# Fitting a minibinder to a Sphingomonas DUF3168 protein

This site on a DUF3168 domain-containing protein from Sphingomonas posed a mixed chemical problem. A binder had to cover a largely nonpolar helical surface while accommodating charged side chains and the polar backbone of nearby loops.

Target sequence: MIAGTLLQAMLVARLRGALAGASVFEAPPVRSARPFVVVDMPVLSDWGTKDAAGREGRVVVQLFDDGEVPERLRTLAAVAEGAVLSAPAGLAGWRIVSLVFVRSRVVREGKGWVGSVEFRVRMLAG

Starting minibinder, 69 residues: MKYYLIDVKRFEEGNEILYIIYLKSDDGNYAVVFVIRKDGKTKVYVYSPDSNYDFEVLEFSEEVIDILQ

The predicted pose of the binder on its target:
Amino acid sequence: MIAGTLLQAMLVARLRGALAGASVFEAPPVRSARPFVVVDMPVLSDWGTKDAAGREGRVVVQLFDDGEVPERLRTLAAVAEGAVLSAPAGLAGWRIVSLVFVRSRVVREGKGWVGSVEFRVRMLAG
Amino acid sequence: MKYYLIDVKRFEEGNEILYIIYLKSDDGNYAVVFVIRKDGKTKVYVYSPDSNYDFEVLEFSEEVIDILQ
């Protein structure tokens, strides 16, 4: 739980700095102007060696926008991908030992657009 | 440059307390501070666009600690 919470919070701060014009949240807001971004709470499982506690799992960044075409959303998704992949390895007593892009998707949802960028992460306690 | 508090989250698990302090600067930069209290010790970690470093231990005055409660 705490490793995932730390990872989520660090990524929220990074994305707030990287994504101009979009609000970034830890959970879906009740109401927010579009575009907005949600960093899902990472779902982590035990991983690692006999000698070190570790966690592995997925990080998902969701992006929400409006408009007739998803061009702005696709641009935000690309920036978000870069910002996540450049995250520092050190994280409050944990060490991110791998962080790799898995996939991204953009789909129409109602009158707007929803995107997601997914990463695989592995961390060891330091 | 000055950072302003935009949010604080508190999590507790076992004998460990985590404060997450979200900050925004006058320039529009964002940072986050983790304050971890465990076994009578406090560690502070700062993440900002100007730094990729962990700062493991800082001493706080009682006034600062009271604010975090």
């Amino acid at each position: 739980m705490i490793a995932g919470t730390l990872l989520q919070a660090m990524l929220v701060a990074r994305l707030r700095g990287a994504l101009a014009g979009a609000s970034v949240f830890e959970a879906p807001p009740v109401r927010s102007a579009r575009p907005f971004v949600v960093v899902d709470m990472p779902v982590l499982s035990d991983w690692g060696t006999k000698d070190a506690a570790g966690r592995e799992g997925r990080v998902v960044v969701q992006l929400f926008d409006d408009g007739e075409v998803p061009e702005r959303l696709r641009t935000l998704a690309a920036v978000a991908e870069g910002a996540v992949l450049s995250a520092p390895a050190g994280l409050a007593g944990w060490r991110i030992v791998s962080l790799v892009f898995v996939r991204s998707r953009v789909v129409r949802e109602g009158k707007g657009w929803v995107g997601s960028v997914e990463f695989r992460v592995r961390m060891l306690a330091g | 440059m000055k950072y302003y508090l935009i949010d604080v989250k508190r999590f507790e698990e076992g004998n460990e307390i985590l404060y997450i302090i979200y900050l925004k600067s006058d320039d529009g930069n964002y940072a986050v501070v983790f304050v971890i209290r465990k076994d009578g010790k406090t560690k502070v970690y700062v993440y900002s666009p100007d730094s990729n470093y962990d700062f493991e231990v800082l001493e706080f005055s009682e006034e600062v600690i009271d604010i975090l409660q």

All structures and binding outcomes here came from computation, and none was measured. Each design was made from the current lead, initially the starting sequence, and compared with it. Target residues are labelled as such, and all others belong to the binder.

## 1. I20T + N52L

I20, on strand 2, rested against target A9, and N52, on strand 5, against target P88. The design ranked about level with the current lead and was not kept. Both new residues only grazed those partners, while F11 and E13 gained contacts at the target's N-terminus, which may have offset the looser fit.

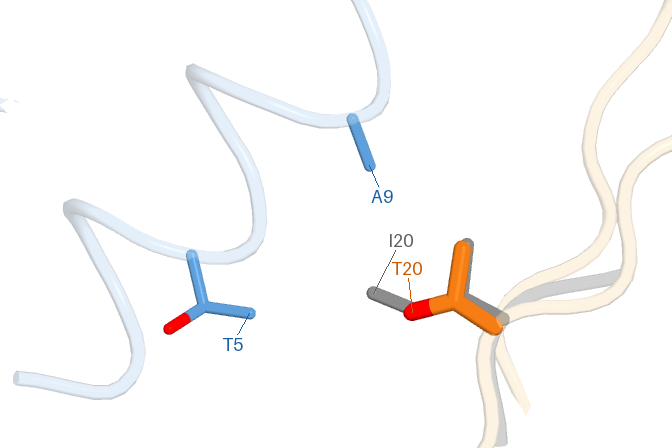
I20T is shown near target T5 and A9, with the old side chain in gray, the new one in orange and target residues in blue. The close-ups each come from a single predicted structure, whose polar contacts are dashed; the text counts only contacts that most of the models share.

## 2. F34W + N52F

F34, on strand 3, sat among target L6, A9, M10 and L91, and N52 touched target P88. Computed binding went down. W34 kept those partners and added target A92, while F52 only brushed target G90. Nearby V32 shifted from target A13 to A9, so the larger indole may have disturbed the fit, although either edit could have been responsible.

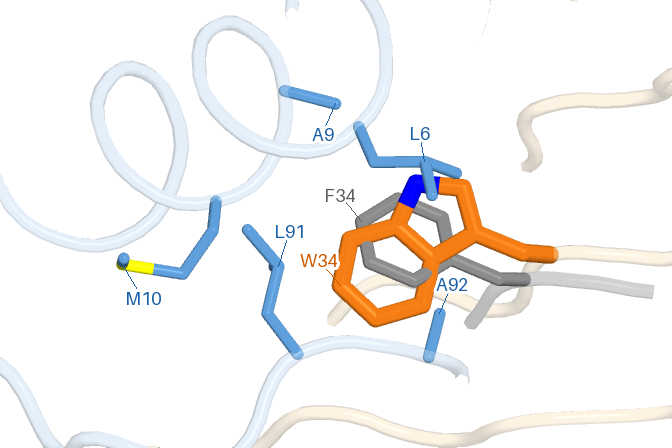
F34W is shown among target L6, A9, M10, L91 and A92.

## 3. E13V + D54E

E13, on strand 1, lay against target M1, and D54, on strand 5, against target G90. The ranking hardly moved, and the current lead stayed. V13 still met target M1, whereas E54 found no lasting partner. This suggested that neither the charge at position 13 nor the D54 contact was essential.

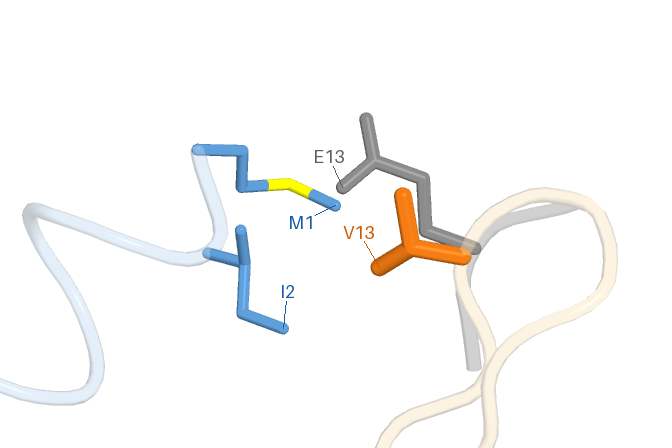
E13V appears beside target M1 and I2.

## 4. Y22R + D54L

Y22, on strand 2, covered target A9, V12 and E26 and hydrogen-bonded to that glutamate, while D54 touched target G90. Computed binding was essentially unchanged, and neither edit was kept. R22 formed a salt bridge with target E26 but came near the like charge of target R16. L54 reached target L91, while Y30 and V32 lost their helix contacts. Gains and losses plausibly cancelled.

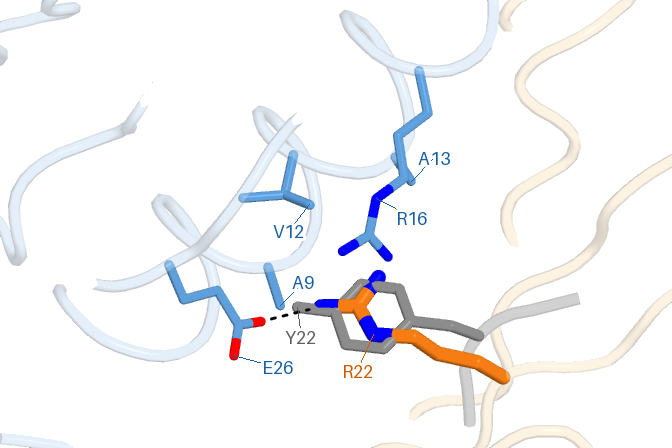
Y22R is drawn with target A9, V12, R16 and E26.

## 5. F11T + Y45L

F11, on strand 1, leaned on target T5, and Y45, on strand 4, on target A92. This design ranked far lower. T11 kept only a faint contact with target T5, L45 still met target A92, and F34 lost target M10. Leucine may have been a poor substitute for a flat ring against the loop, but the two edits were not separated.

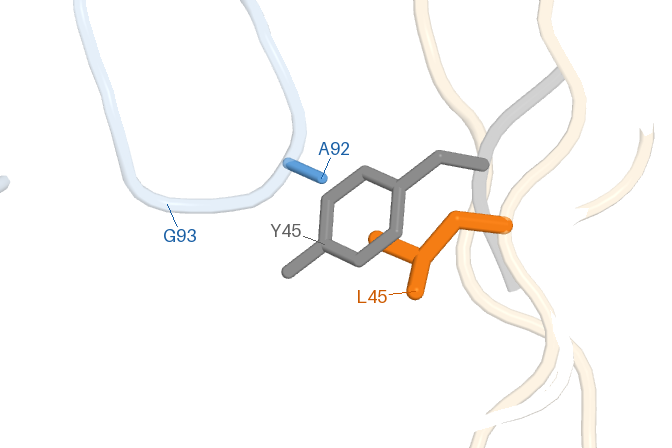
Y45L is shown beside target A92 and G93.

## 6. E13K + Y45R

E13 contacted target M1, and Y45 contacted target A92. With both made positive, computed binding went down sharply. K13 only skimmed target I2, which L18 no longer reached, and R45 stayed against target A92. A second large drop with Y45 replaced hinted that simply touching that alanine was not enough.

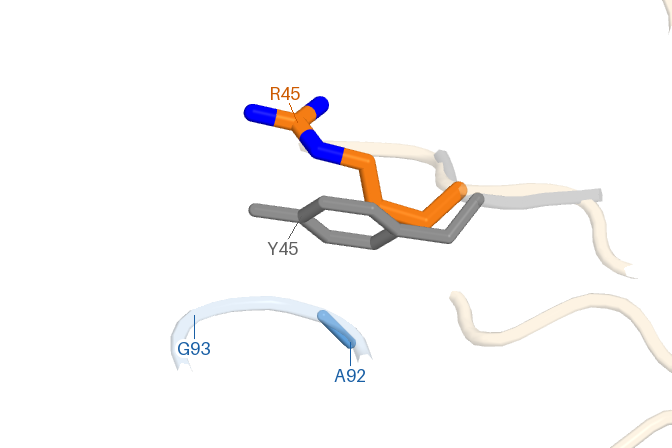
Y45R appears next to target A92 and G93.

## 7. I36L + Y45L

I36, on strand 3, lay just within reach of target A92, where Y45 rested. The pair ranked far below the current lead. The binder could not be placed reliably on the target, so there were no new contacts to interpret. Y45L was the edit shared with design 5, although I36L could also have contributed.

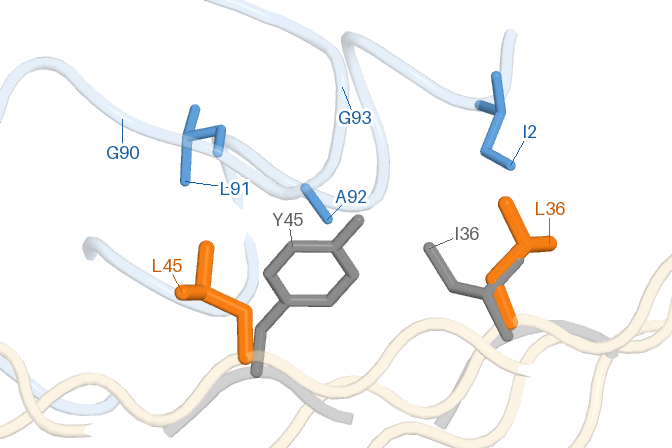
Y45L and I36L are drawn with target I2 and G90 through G93.

## 8. L18G + Y47R

L18, on strand 2, nestled among target I2, T5 and L6. Y47, on strand 4, touched target M10, P88, G90 and L91 and hydrogen-bonded to the backbone of target G90, L91 and A92. Computed binding fell steeply. G18 had no stable contact, and R47 retained only the backbone bond to target G90. Stripping a hydrophobic side chain from the helix contact while loosening the loop contact probably weakened both regions.

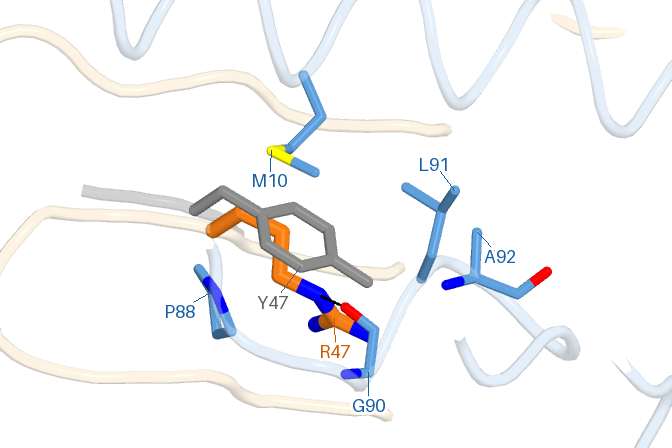
Y47R is shown with target M10, P88, G90, L91 and A92.

## 9. I20V + F34Q

I20 touched target A9, and F34 spanned target L6, A9, M10 and L91. The resulting design ranked much lower. Its position on the target was too uncertain for contacts to be read. On chemical grounds, placing a polar amide in a nonpolar cluster seemed a likelier cause than trimming one carbon from isoleucine.

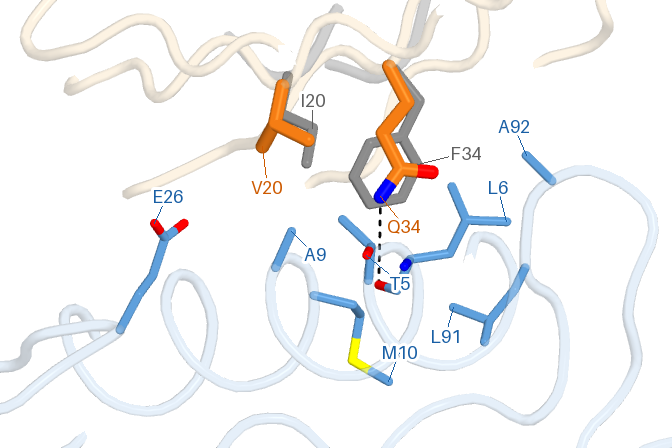
F34Q and I20V appear with target residues including L6, A9, M10 and L91.

## 10. F11V + S51G

F11 lay against target T5, while S51, on strand 5, had no regular target partner. Computed binding went up, and this design became the current lead. V11 lightly touched target I2 and T5, G51 made no lasting contact, E13 gained target I2, and Y47 lost target P88. A smaller residue suited to strands may have let the target's N-terminus settle closer, or glycine may have eased the binder's backbone.

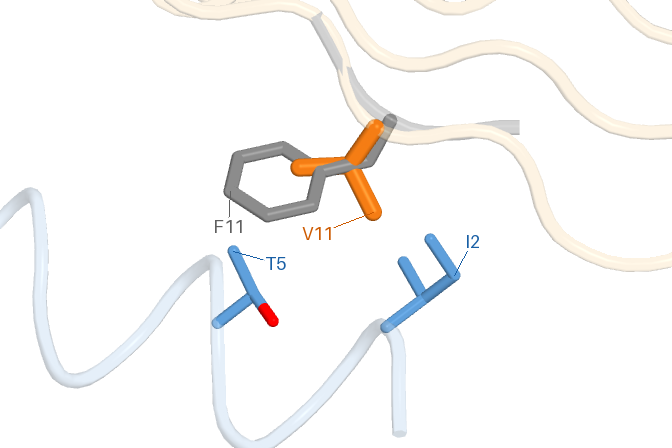
F11V is shown beside target I2 and T5.

## 11. Y30P + P49A

Y30, on strand 3, lay over target R16 and G17, and the loop residue P49 made no consistent contact. The design ranked lower than the current lead. P30 kept both partners, and A49 grazed target A13, R14 and G17. The contacts explained little, though proline lacks a backbone NH and may have disrupted the strand.

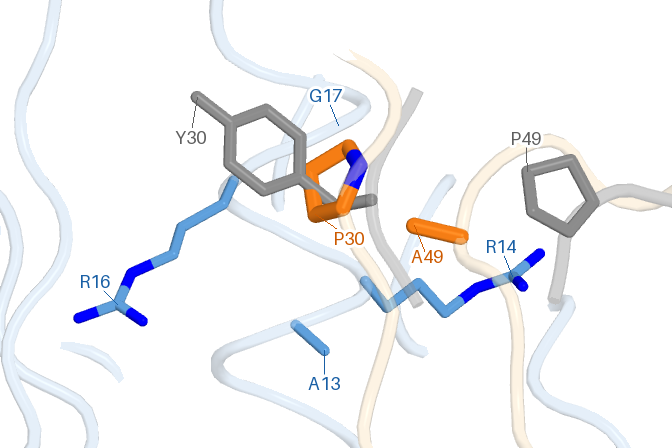
Y30P and P49A are drawn with target A13, R14, R16 and G17.

## 12. Y45L + Y47L

In the current lead, Y45 touched target A92, while Y47 rested on target G90 and hydrogen-bonded to the backbone of target G90 and A92. Replacing both sent computed binding far down. L45 contacted target L91 and A92, and L47 met target M10, which F34 lost. Leucine side chains cannot form hydrogen bonds, and their nonpolar contacts apparently did not compensate.

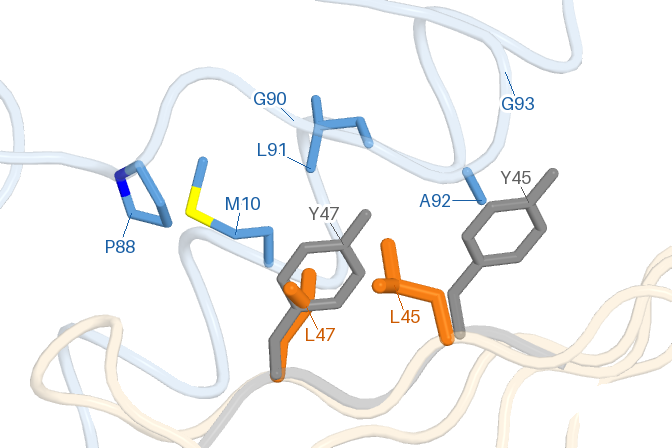
Y47L and Y45L are shown with target M10, P88 and G90 through G93.

## 13. E16Y + Y47S

E16, on strand 2, only brushed target I2, and Y47 bonded to the target backbone at G90 and A92. This combination ranked lower. Y16 made fuller contact with target I2, and N52 picked up a backbone bond to target G90, but S47 merely grazed target M10. Serine kept a hydroxyl yet was probably too short to deliver it to the loop.

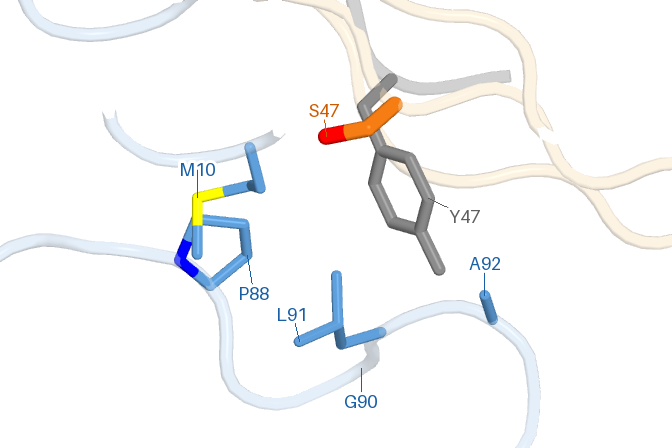
Y47S appears with target M10, P88, G90, L91 and A92.

## 14. K9G + Y47E

K9, on strand 1, formed a salt bridge with target E26, while Y47 held the target loop at G90 and A92. Computed binding dropped a long way. G9 lost the salt bridge, and E47 touched target L91 and kept a backbone bond to target A92. The missing charge pair, a flexible glycine in a strand and a partly buried carboxylate were all plausible costs.

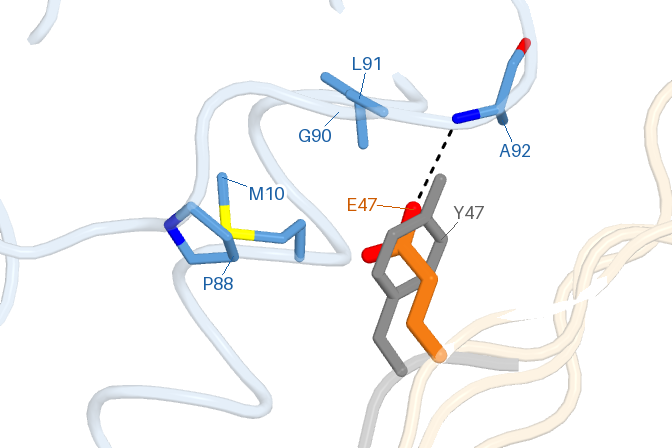
Y47E is drawn near target M10, P88, G90, L91 and A92.

## 15. E13I + Y45N

E13 touched target M1 and I2 and hydrogen-bonded to the latter's backbone, and Y45 sat on target A92. The design ranked far lower. I13 contacted only target I2, without the bond, and L18 lost that partner. N45 still reached target A92. Since valine had been tolerated at position 13 in the starting sequence, losing the Y45 ring was the stronger suspect.

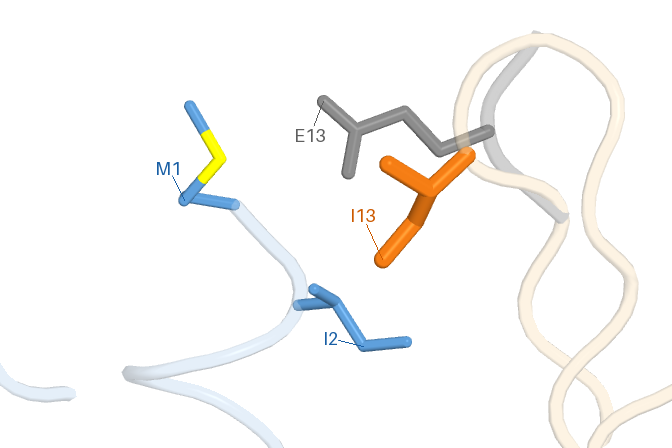
E13I is shown next to target M1 and I2.

## 16. Y22K + F34Y

Y22 contacted target A9, V12 and E26, and F34 contacted target L6, A9, M10, L91 and A92. Together the edits lowered computed binding. K22 made a salt bridge with target E26 but gave up the nonpolar contacts. Y34 hydrogen-bonded to the backbone of target L6 and M10, while Y47 lost its bond to target G90. The new bonds may not have repaid the lost packing and the burial of a hydroxyl.

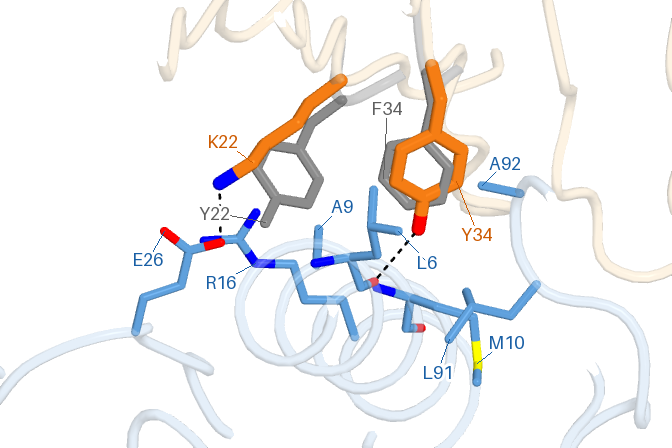
F34Y and Y22K appear with target residues including L6, M10, E26 and L91.

## 17. E13D + Y47R

E13 met target M1 and I2, with a backbone bond to the latter, and Y47 bonded to target G90 and A92. The design ranked below the current lead. The shorter D13 kept both partners but lost its hydrogen bond, and R47 bonded only to target G90. The drop was milder than in design 8, which hinted that L18G had mattered there, although the parent sequences differed.

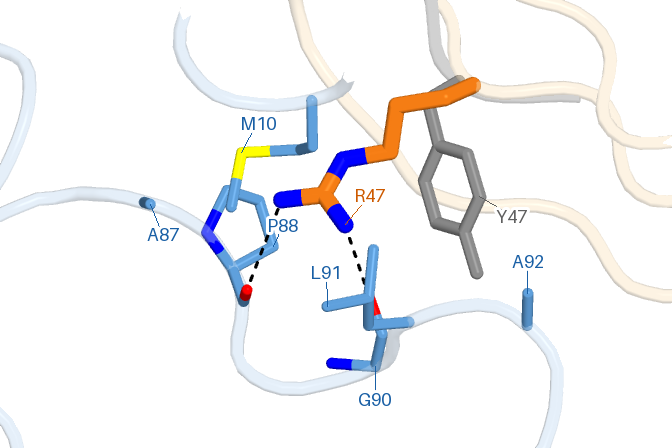
Y47R is drawn with target M10, A87, P88 and G90 through A92.

## 18. I20V + D27K

I20 rested on target A9, and D27 sat in a loop without a stable target contact. Computed binding rose, making this the current lead. V20 still met target A9, and K27 found no lasting partner. V11 settled against target I2, and Y47 regained target P88. The smaller valine may have seated the sheet better, though the charge reversal could also have helped. The result pointed to F34Q as the likelier problem in design 9.

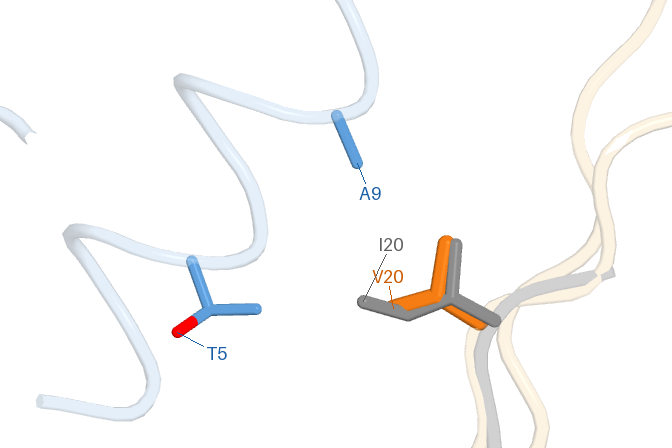
I20V is shown beside target T5 and A9.

## 19. Y22F + N29E

Y22 covered target A9 and V12 and hydrogen-bonded to target E26, while N29, on strand 3, had no regular partner. The design ranked far lower and was not kept. No dependable binding geometry emerged. Losing the hydroxyl may have mattered, since tyrosine, arginine and lysine had all offered target E26 a polar partner, but the new charge at position 29 was another possible cause.

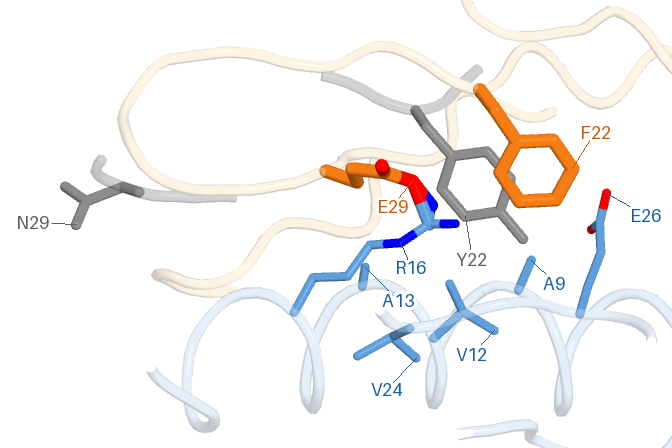
Y22F and N29E appear with target residues including A9, V12, R16 and E26.

## The final design

Design 18 was the best overall. It carried F11V + I20V + D27K + S51G, ranked far higher than the start and had a confidently predicted interface.

Final sequence: MKYYLIDVKRVEEGNEILYVIYLKSDKGNYAVVFVIRKDGKTKVYVYSPDGNYDFEVLEFSEEVIDILQ

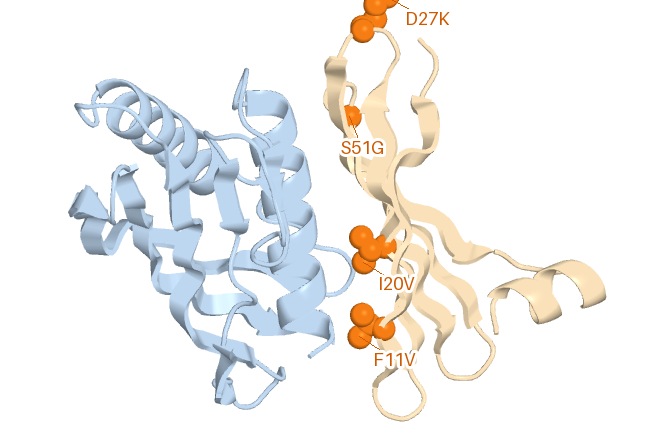
The final complex is shown with the target in pale blue, the binder in pale orange and the side chains changed from the start as orange spheres.

## What this target wants from a binder

The predictions favored a nonpolar sheet face against the target helix. L18 covered target I2, T5 and L6, V20 met target A9, V32 met target M10 and A13, and Y30 lay over target R16 and G17. F34 linked the helix to target L91, and designs with a larger or more polar residue there all ranked lower.

At the target loop, the predictions favored two tyrosines. Every design that replaced Y45 ranked far lower, even when contact with target A92 survived. Y47 combined packing with hydrogen bonds to the backbone of target G90, L91 and A92, and computed binding went down in every design lacking it.

Polar partners completed the modelled interface. K9 and Y22 engaged target E26, although arginine at position 22 was tolerated alongside D54L. E13 bonded to the backbone of target I2 but appeared more replaceable.

Both gains in computed binding paired a smaller hydrophobic residue, valine at position 11 or 20, with an edit that made no lasting target contact. Because edits always came in pairs, these individual preferences remained inferences. Overall, the predictions favored keeping the aromatic residues at positions 22, 34, 45 and 47, using compact side chains at 11 and 20, and avoiding glycine or proline at strand positions that contact the target.